# Mutating an antibody Fv against pea ribosomal protein eL14

The starting design is an antibody Fv modelled against large ribosomal subunit protein eL14 from Pisum sativum. It lies across a patch of helices, strands and loops, using both of its chains.

Target sequence: MPFKRFVEIGRVALINYGKDYGRLVVIVDVIDQTRALVDAPDMERSPINFKRLSLTDLKIDIKRVPKKKDLIKALEAADVKNKWAKSSWGRKLIVKKTRAALNDFDRFKIMLAKIKRAAGVRQELAKLKKTAA

Starting design: VH: QVQLVQSGAEVKKPGASVKVSCKGSGYKFTYYTMHWVRQAPGQRLEWIGEIFPYSGRTRYNQKFKGRVTLTVDISASTAYMELSSLRSEDTAVYYCARERFLRGLFDIWGQGTLVTVSS VL: DVVMTQSPLSLPVTPGEPASISCRSSQSLTVFNGYSPLNWYLQKPGQSPQLLIYGGSHRASGVPDRFSGSGSGTDFTLKISRVEAEDVGVYYCMQGVGLPYTFGQGTKVEIK

Predicted starting complex, target first:
Amino acid sequence: MPFKRFVEIGRVALINYGKDYGRLVVIVDVIDQTRALVDAPDMERSPINFKRLSLTDLKIDIKRVPKKKDLIKALEAADVKNKWAKSSWGRKLIVKKTRAALNDFDRFKIMLAKIKRAAGVRQELAKLKKTAA
Amino acid sequence: QVQLVQSGAEVKKPGASVKVSCKGSGYKFTYYTMHWVRQAPGQRLEWIGEIFPYSGRTRYNQKFKGRVTLTVDISASTAYMELSSLRSEDTAVYYCARERFLRGLFDIWGQGTLVTVSS
Amino acid sequence: DVVMTQSPLSLPVTPGEPASISCRSSQSLTVFNGYSPLNWYLQKPGQSPQLLIYGGSHRASGVPDRFSGSGSGTDFTLKISRVEAEDVGVYYCMQGVGLPYTFGQGTKVEIK
């Protein structure tokens, strides 16, 4: 696994259940342990359970809970349409190249949850930021 | 309530240009990509290109590269398609269609504009 | 470009009987997490196309439940469980994965 997909502000996700199946949305806030606030140009901003989201490799640079037009501006500036199109087609080409790098379990997800109570939270965050860069 | 209304039929000679308009109403015009699709008599639907009204960013089918220009007038909520150097095989019905965000999904279509190219 | 191939191209049906239309793509249409942006449109005589099915299998708003879509990868099917007179027209599949978006040849459904 070459790169990690995180629940974070600006993460692009695909709704994987129900009437909104296949809709791409952006996480604009984390509401609680089970829910994100999501938005897209053609919807009203709404809460959704993380289980209904499949995270993509795409993220955009936004502040928490941005105004709708700032969200649209950021989506356009990041060229999400083109990147989405390329990621769906480029996936087959990438698979062979990327197996080596990343199954280090970036167990960071598990480790982060488990050692968040440890005094070293800032150090762990710095390590995670350094690794994600 | 949500609708796309296109300009009327056009008759053109080879070598001329045509500009078809598509006025959107009942929705936030700048939030949805507008597409243009044509259908020549007896032929399949053919994608021409897209424009995102917020930014004016366009993408074109390479078959029409250099001959098609997509523009928008945001204040009038109207998209335009201009096709130049017309040929007889450009005779077709031209549609505008609204795409839902990044889904390749055209949920609302205009009524179509017949463009006839003949000597 | 992704080539979309429909069969049959002409489909005469008796009212009340089922109909089935096949659509095959030259490349897999599966994108992230199993989603396939394969859409079906109906163009009734004298009208513009209208969306029937999206994502391979999800009915658009207002579409009767006699229409169903299935398939994945390169092979997709539209089924009409009981054809009615209002279902006549040309059915098109369309891939929404990559530009240029491309359509099948169309399947003309008509009452015999």

All structures and outcomes here come from computation, and none has been measured. Residues are numbered sequentially along each chain, rather than by an antibody scheme, and antibody positions are marked heavy or light.

Heavy CDR-H2 rests on target Ile72 and pairs its arginines with target Glu76 and Asp79. In CDR-H3, heavy Phe101 sits among target Leu24, Ala40, Pro41 and Leu75. Light CDR-L1 covers target Leu14, Ser54 and Trp84. Each variant is made from, and compared with, the best design so far, called the template.

## Variant 1: light Phe32Gln

Light Phe32Gln, in CDR-L1, is expected to give a stronger binder. The phenylalanine packs against target Arg5, Leu14, Ser54, Leu55, Thr56 and Trp84. In a shifted pose, glutamine keeps the Trp84 contact and hydrogen-bonds to the target's Asp57 backbone, suggesting that an amide suits this partly polar site. This variant becomes the template.

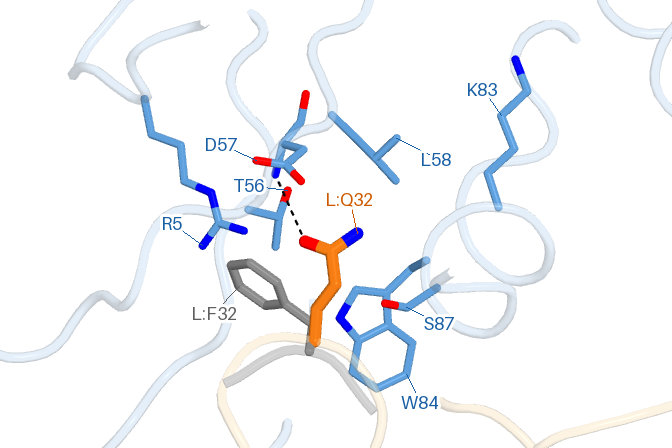
Light Phe32Gln near target Asp57 and Trp84, with the old side chain overlaid in gray, the new one orange and target residues blue. Each close-up shows one of several predicted models, with close polar atoms joined by dashes; some don't hold up in repeat predictions, and the text doesn't count them.

## Variant 2: light His58Ser

Light His58Ser, in CDR-L2, leaves the score about level. Histidine lies against target Tyr21, which the shorter serine hardly reaches, so that packing seems to contribute little. The template is unchanged.

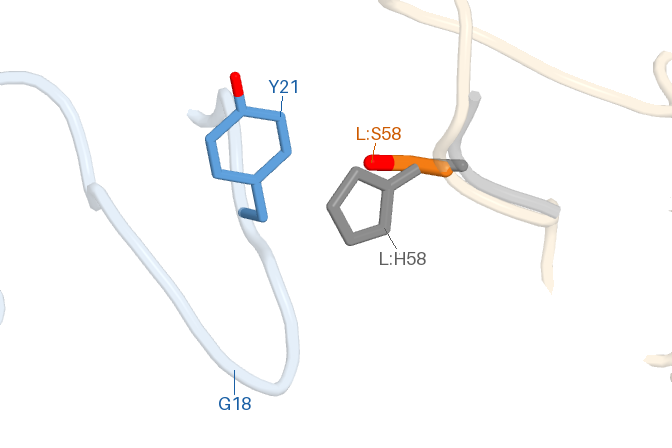
Light His58Ser beside target Gly18 and Tyr21.

## Variant 3: light His58Phe

Light His58Phe is also comparable by the score. The ring covers target Tyr21 and Gly22, while heavy Leu102 loses target Gly22 and Trp84. Gains and losses may cancel, and the template keeps its histidine.

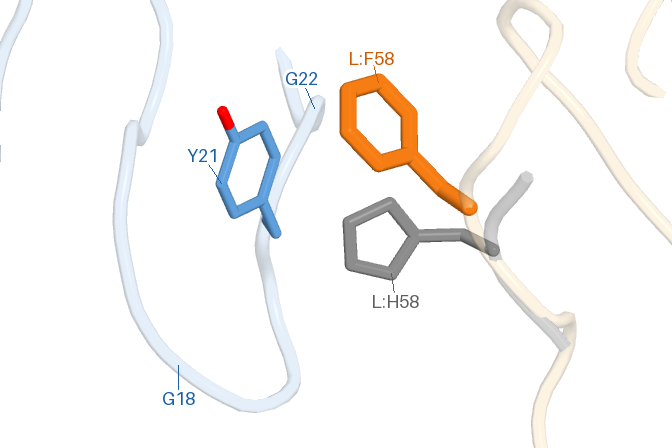
Light His58Phe with target Gly18, Tyr21 and Gly22.

## Variant 4: heavy Phe101Trp, light Val31Ile and Gln32Phe

Combining heavy Phe101Trp with light Val31Ile and Gln32Phe is expected to make a far weaker binder. The pose shifts, and the tryptophan holds target Pro41 and Leu75 but loses Leu24, Val80 and Lys81. Isoleucine trades target Ala85 for Ser88. The restored phenylalanine gives up the bond to target Asp57, which probably accounts for part of the decline.

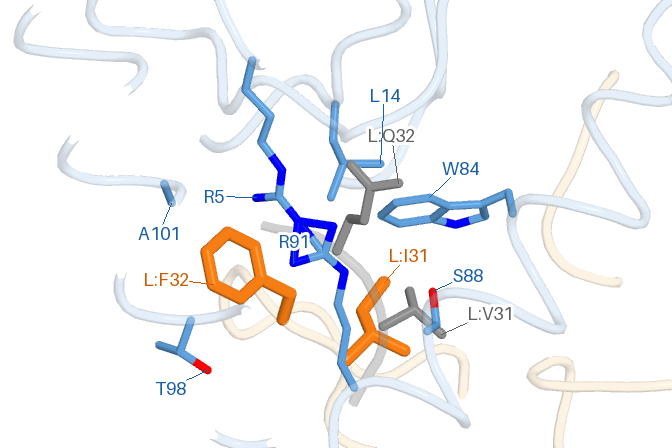
Light Gln32Phe and Val31Ile with target Arg5, Trp84, Ser88 and Arg91.

## Variant 5: light Ser28Ile, Gln32Glu and Asn33Met

With light Ser28Ile, Gln32Glu and Asn33Met, the design is inferior by the score. Isoleucine reaches target Leu93 and Ile94. Glutamate forms salt bridges with target Arg5 and Lys92 but sits near the like-charged Asp57, and methionine loses asparagine's hydrogen bonds to target Ser54 and Leu55. The added contacts apparently cannot replace the bonds that the amides make.

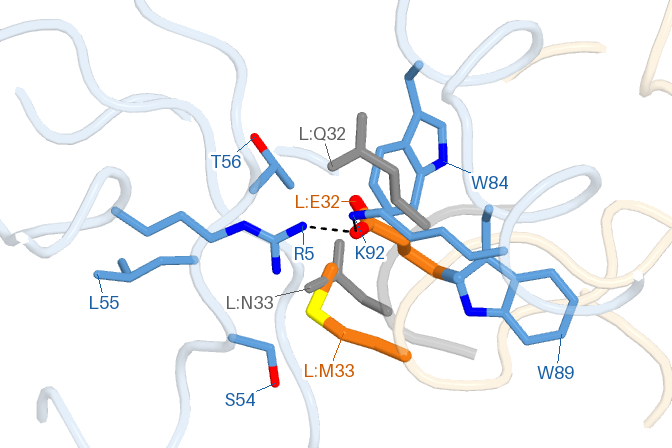
Light Gln32Glu and Asn33Met among target Arg5, Ser54, Trp84 and Lys92.

## Variant 6: heavy Thr30Glu and Tyr54Phe, light His58Arg

Heavy Thr30Glu and Tyr54Phe, together with light His58Arg, are superior by the score. The CDR-H1 glutamate only grazes target Lys69. The CDR-H2 ring, without its hydroxyl, extends its packing from target Lys73 to Lys69 and Ile72. Arginine stays on target Tyr21 and is long enough to hydrogen-bond to the Gly18 backbone. Their contributions cannot be separated, and all three enter the template.

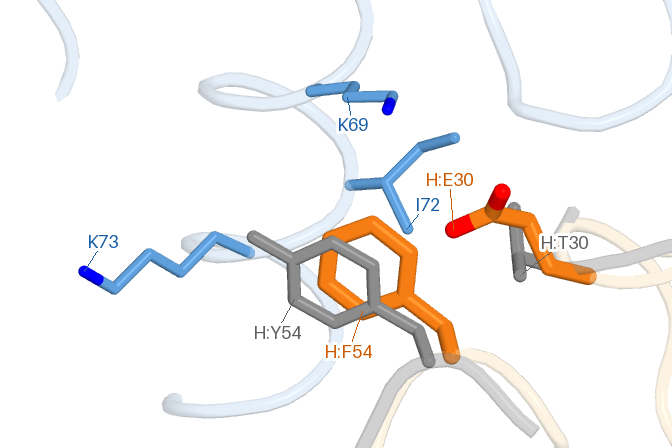
Heavy Tyr54Phe and Thr30Glu beside target Lys69, Ile72 and Lys73.

## Variant 7: heavy Phe101Trp, Leu102Phe and Arg103Pro

Heavy Phe101Trp, Leu102Phe and Arg103Pro are expected to yield a weaker binder. Tryptophan stays against target Pro41 and Leu75, but the new phenylalanine leaves target Leu24 and Trp84 for the stretch from Asp20 to Arg23. Proline loses arginine's hydrogen bond to target Asn82. A bulkier, stiffer CDR-H3 may fit less well.

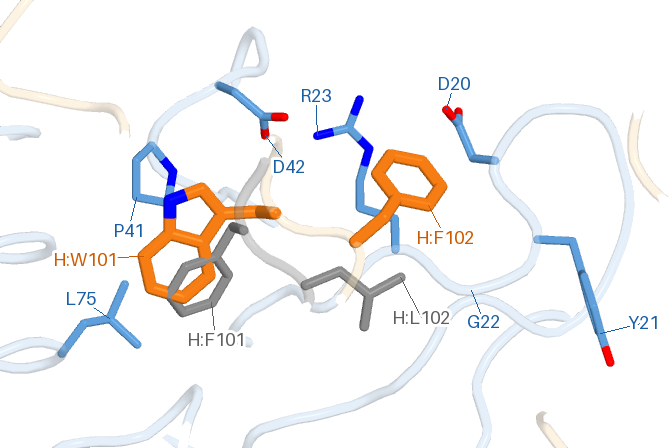
Heavy Phe101Trp and Leu102Phe with target Tyr21, Arg23, Pro41 and Leu75.

## Variant 8: heavy Phe101Trp and Arg103Pro

Heavy Phe101Trp and Arg103Pro, with the leucine between them retained, are still inferior by the score. Tryptophan packs broadly, including on target Leu24, Ala40 and Val80. Proline touches target Lys81 and Trp84 but cannot bond to Asn82, and heavy Arg100 loses its backbone bond to target Lys81. Either mutation could be responsible.

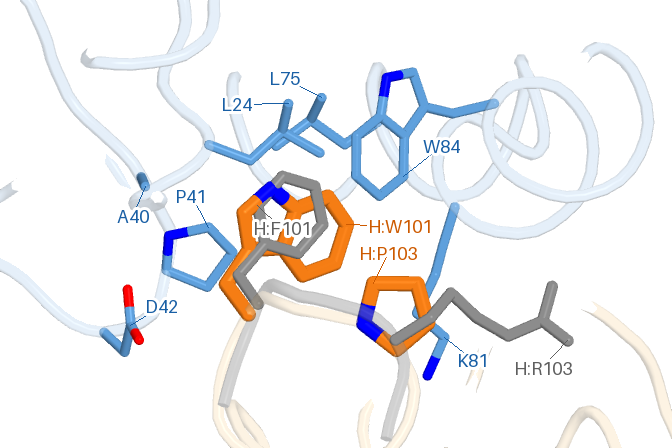
Heavy Phe101Trp and Arg103Pro with target Leu24, Ala40, Lys81 and Trp84.

## Variant 9: heavy Arg103Ser

Heavy Arg103Ser alone is expected to produce a weaker binder. Arginine lies along target Lys81 and Ala85 and bonds to Asn82, whereas serine merely brushes target Gly22. Heavy Arg100 also loses its salt bridge to target Asp42, so the long side chain may help position the whole loop.

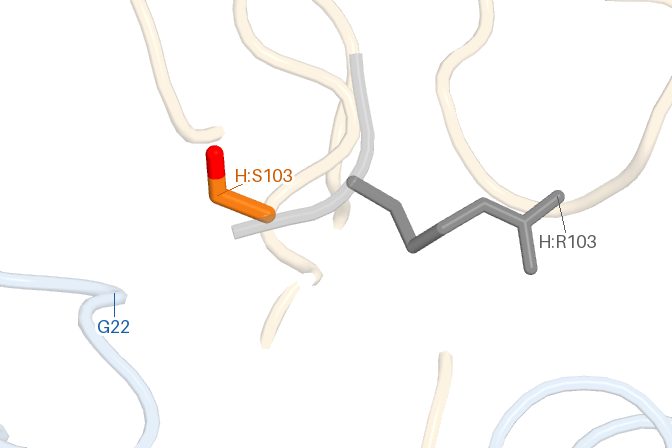
Heavy Arg103Ser near target Gly22, with the old binder overlaid on the new pose.

## Variant 10: heavy Phe101Trp and Arg103Pro, light Gln32Phe

Joining heavy Phe101Trp and Arg103Pro to light Gln32Phe is far inferior by the score. Tryptophan keeps most of the old packing, and proline again lacks the bond to target Asn82. Phenylalanine forfeits glutamine's bonds to target Asp57 and Ser87, which plausibly explains the larger drop than in variant 8.

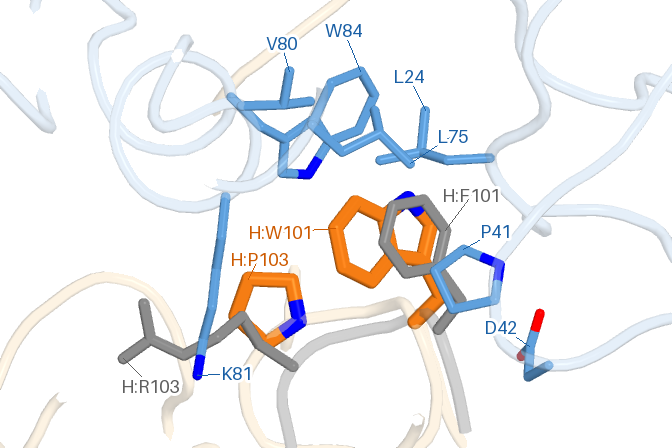
Heavy Phe101Trp and Arg103Pro among target Pro41, Leu75, Lys81 and Trp84.

## Variant 11: heavy Leu102His

Heavy Leu102His is expected to be a far weaker binder. Leucine spans target Gly22, Leu24 and Trp84, while histidine meets only Gly22 and Arg23. The pose shifts, and heavy Arg59 loses its salt bridge to target Asp79. As with phenylalanine here, a flat ring seems poorly shaped for the site.

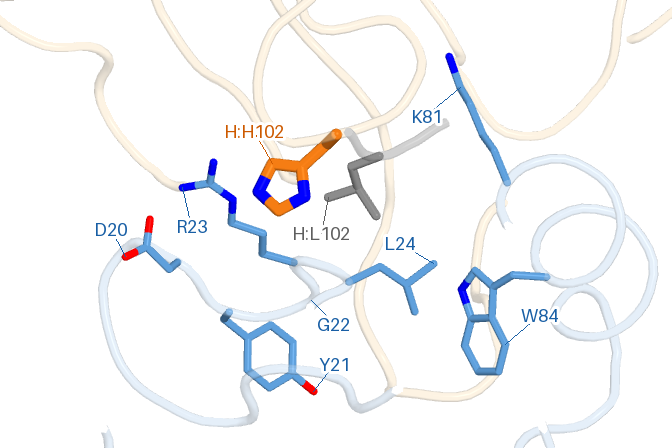
Heavy Leu102His with target Gly22, Arg23, Leu24 and Trp84.

## Variant 12: light Gln32Phe and Asn33Gly

By the score, light Gln32Phe with Asn33Gly is inferior. Phenylalanine packs widely, including on target Leu14 and Trp84, but glutamine's bonds to target Asp57 and Ser87 disappear. Glycine drops those to target Ser54 and Leu55. Packing again appears a poor substitute for these hydrogen bonds.

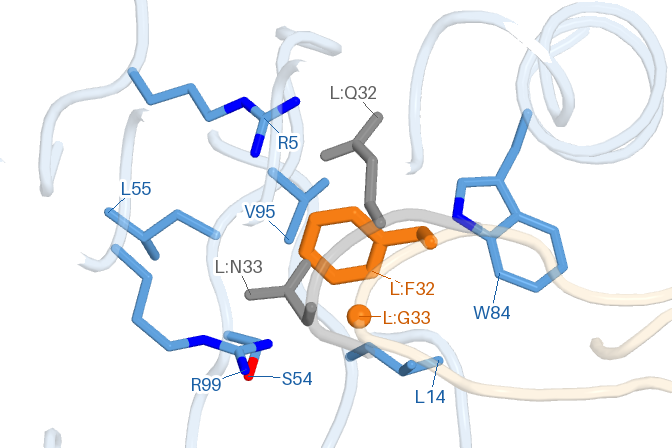
Light Gln32Phe and Asn33Gly near target Leu14, Ser54, Leu55 and Trp84.

## Variant 13: heavy Phe54Tyr and Phe101Trp, light Gln32Phe

A far weaker binder is expected from heavy Phe54Tyr and Phe101Trp with light Gln32Phe. Tyrosine bonds to the target's Lys69 backbone but leaves Lys73, tryptophan gains target Ala40 but loses Lys81, and phenylalanine removes glutamine's hydrogen bonds. The pose moves, and heavy Arg100 loses hydrogen bonds to target Asp42 and Lys81, so the cost may be spread over several loops.

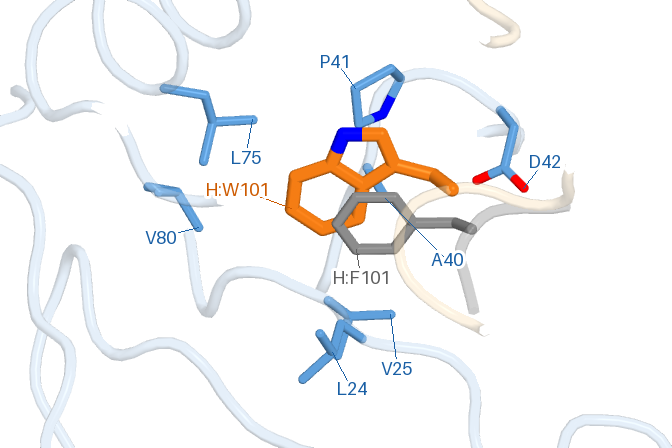
Heavy Phe101Trp among target Leu24, Pro41 and Leu75, with the old binder overlaid on the new pose.

## Variant 14: heavy Leu102Thr, light Gly98Glu

Heavy Leu102Thr with light Gly98Glu is slightly superior by the score. Threonine keeps leucine's contact with target Trp84 and hydrogen-bonds to the backbone of Gly22 and Leu24. In CDR-L3, glycine skims target Trp89, while glutamate has no lasting contact. The threonine's bonds are a plausible explanation, though neither mutation is tested alone. Both join the template.

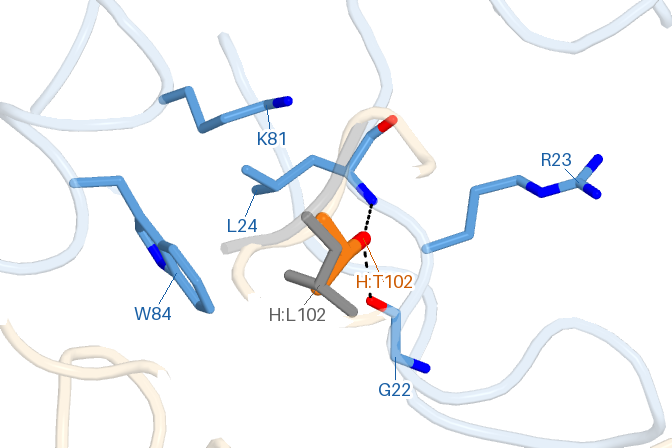
Heavy Leu102Thr beside target Gly22, Leu24 and Trp84.

## Variant 15: light Pro37Leu

Light Pro37Leu, in CDR-L1, scores on a par with the template. Unlike proline, leucine packs against target Trp84 and Ala85, but the heavy chain loses bonds to target Leu24, Asp79 and Lys81. The exchange appears even, and proline stays.

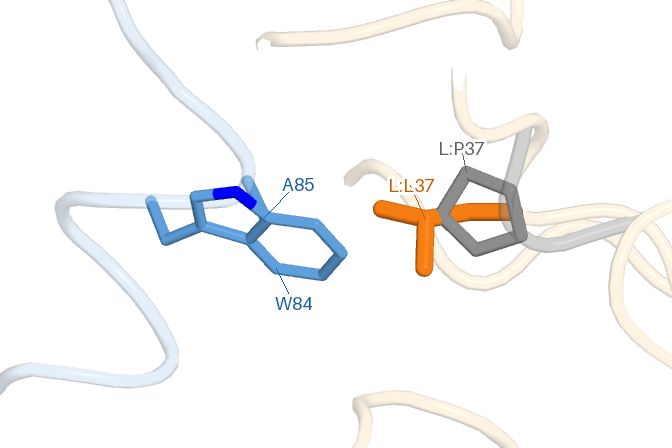
Light Pro37Leu near target Trp84 and Ala85, with the old binder overlaid on the new pose.

## Variant 16: light Gln27Ile

Light Gln27Ile is expected to bind about as well as the template. Neither side chain holds a steady contact from this CDR-L1 position, which may explain the indifference. Glutamine is retained.

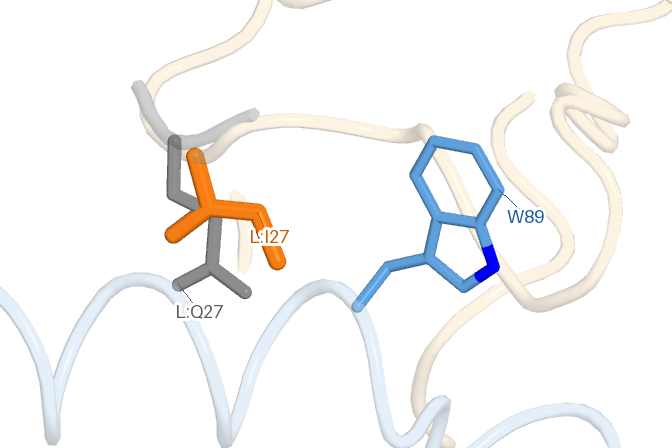
Light Gln27Ile with target Trp89.

## Variant 17: heavy Glu30Asp

Heavy Glu30Asp makes little difference to the score. Both acids only just reach target Lys69, so their length seems unimportant. The template keeps glutamate.

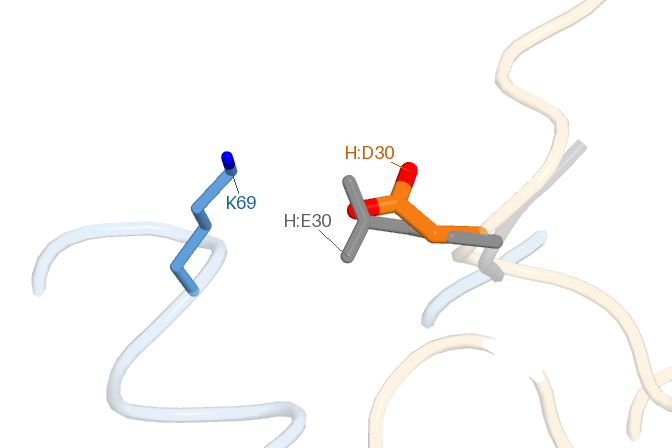
Heavy Glu30Asp near target Lys69.

## Variant 18: heavy Arg59Asn, light Tyr35Asn

Heavy Arg59Asn with light Tyr35Asn is inferior by the score. The first removes a CDR-H2 salt bridge to target Asp79. The second removes a CDR-L1 ring lying against target Leu14, Tyr21, Gly22 and Trp84. The pose shifts, perhaps because each chain loses a support.

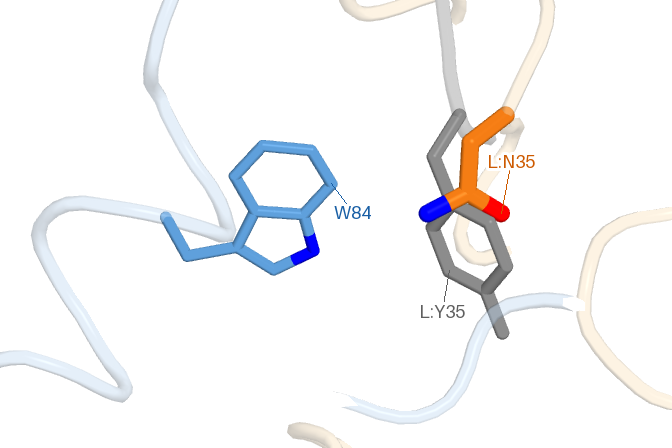
Light Tyr35Asn near target Trp84, with the old binder overlaid on the new pose.

## Variant 19: heavy Arg103His, light Ser28Phe and Tyr35Asn

Heavy Arg103His with light Ser28Phe and Tyr35Asn is expected to be a weaker binder. Histidine keeps the packing on target Lys81 and Ala85 but lacks the Asn82 bond, and asparagine scarcely reaches target Tyr21 and Gly22. Phenylalanine's new contact with target Lys92 apparently does not compensate.

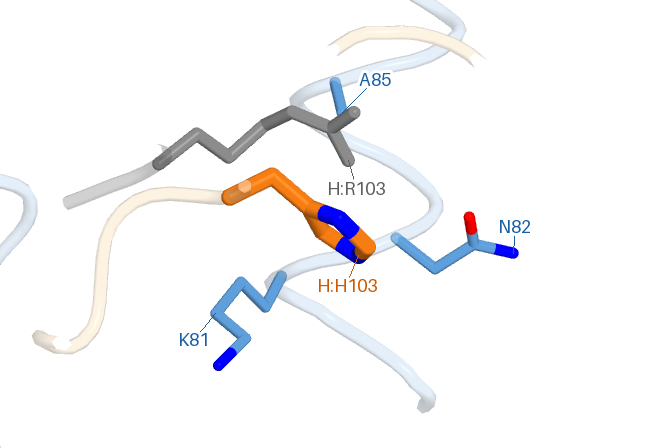
Heavy Arg103His beside target Lys81, Asn82 and Ala85.

## The final design

Variant 14 ranks highest and is expected to be a far stronger binder than the start, with a confidently predicted interface. It carries heavy Thr30Glu, Tyr54Phe and Leu102Thr, and light Phe32Gln, His58Arg and Gly98Glu.

Final design: VH: QVQLVQSGAEVKKPGASVKVSCKGSGYKFEYYTMHWVRQAPGQRLEWIGEIFPFSGRTRYNQKFKGRVTLTVDISASTAYMELSSLRSEDTAVYYCARERFTRGLFDIWGQGTLVTVSS VL: DVVMTQSPLSLPVTPGEPASISCRSSQSLTVQNGYSPLNWYLQKPGQSPQLLIYGGSRRASGVPDRFSGSGSGTDFTLKISRVEAEDVGVYYCMQGVELPYTFGQGTKVEIK

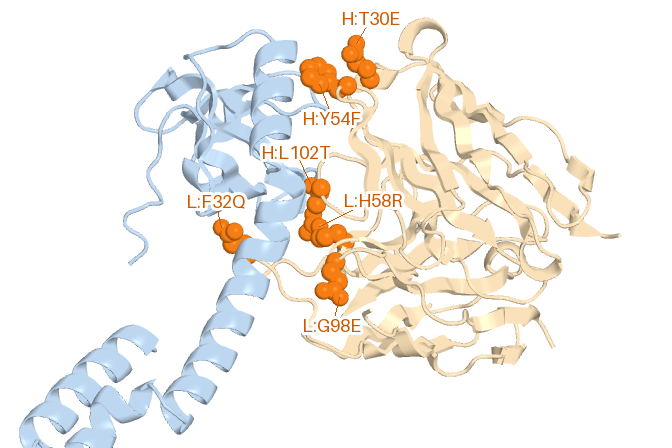
The final complex, with the target pale blue, the binder pale orange and side chains that differ from the start as orange spheres.

## What this target wants from a binder

The predictions favor a hydrophobic center surrounded by hydrogen bonds, many to the target's backbone. Heavy Phe101 fills the patch formed by target Leu24, Pro41, Leu75 and Val80. Heavy position 102 suits a branched side chain, threonine or leucine, against target Trp84, and heavy 103 suits an arginine reaching target Asn82. In CDR-H2, the favored design sets aromatic rings on target Ile72 and arginines against target Glu76 and Asp79.

On the light chain, the clearest predicted preference is glutamine over phenylalanine at 32, bonding to target Asp57. Light Asn33 at target Ser54 and light Tyr35 at target Tyr21 also look worth keeping, though that evidence comes from combined mutations. Light 27, 37 and 58 and heavy 30 tolerate the single changes tried.

The predictions disfavor histidine at heavy 102 and serine at heavy 103. Every variant with tryptophan at heavy 101, phenylalanine at heavy 102, or proline or histidine at heavy 103 also ranks lower, although none of these is isolated. Above all, they argue against trading a well-placed hydrogen bond for extra bulk.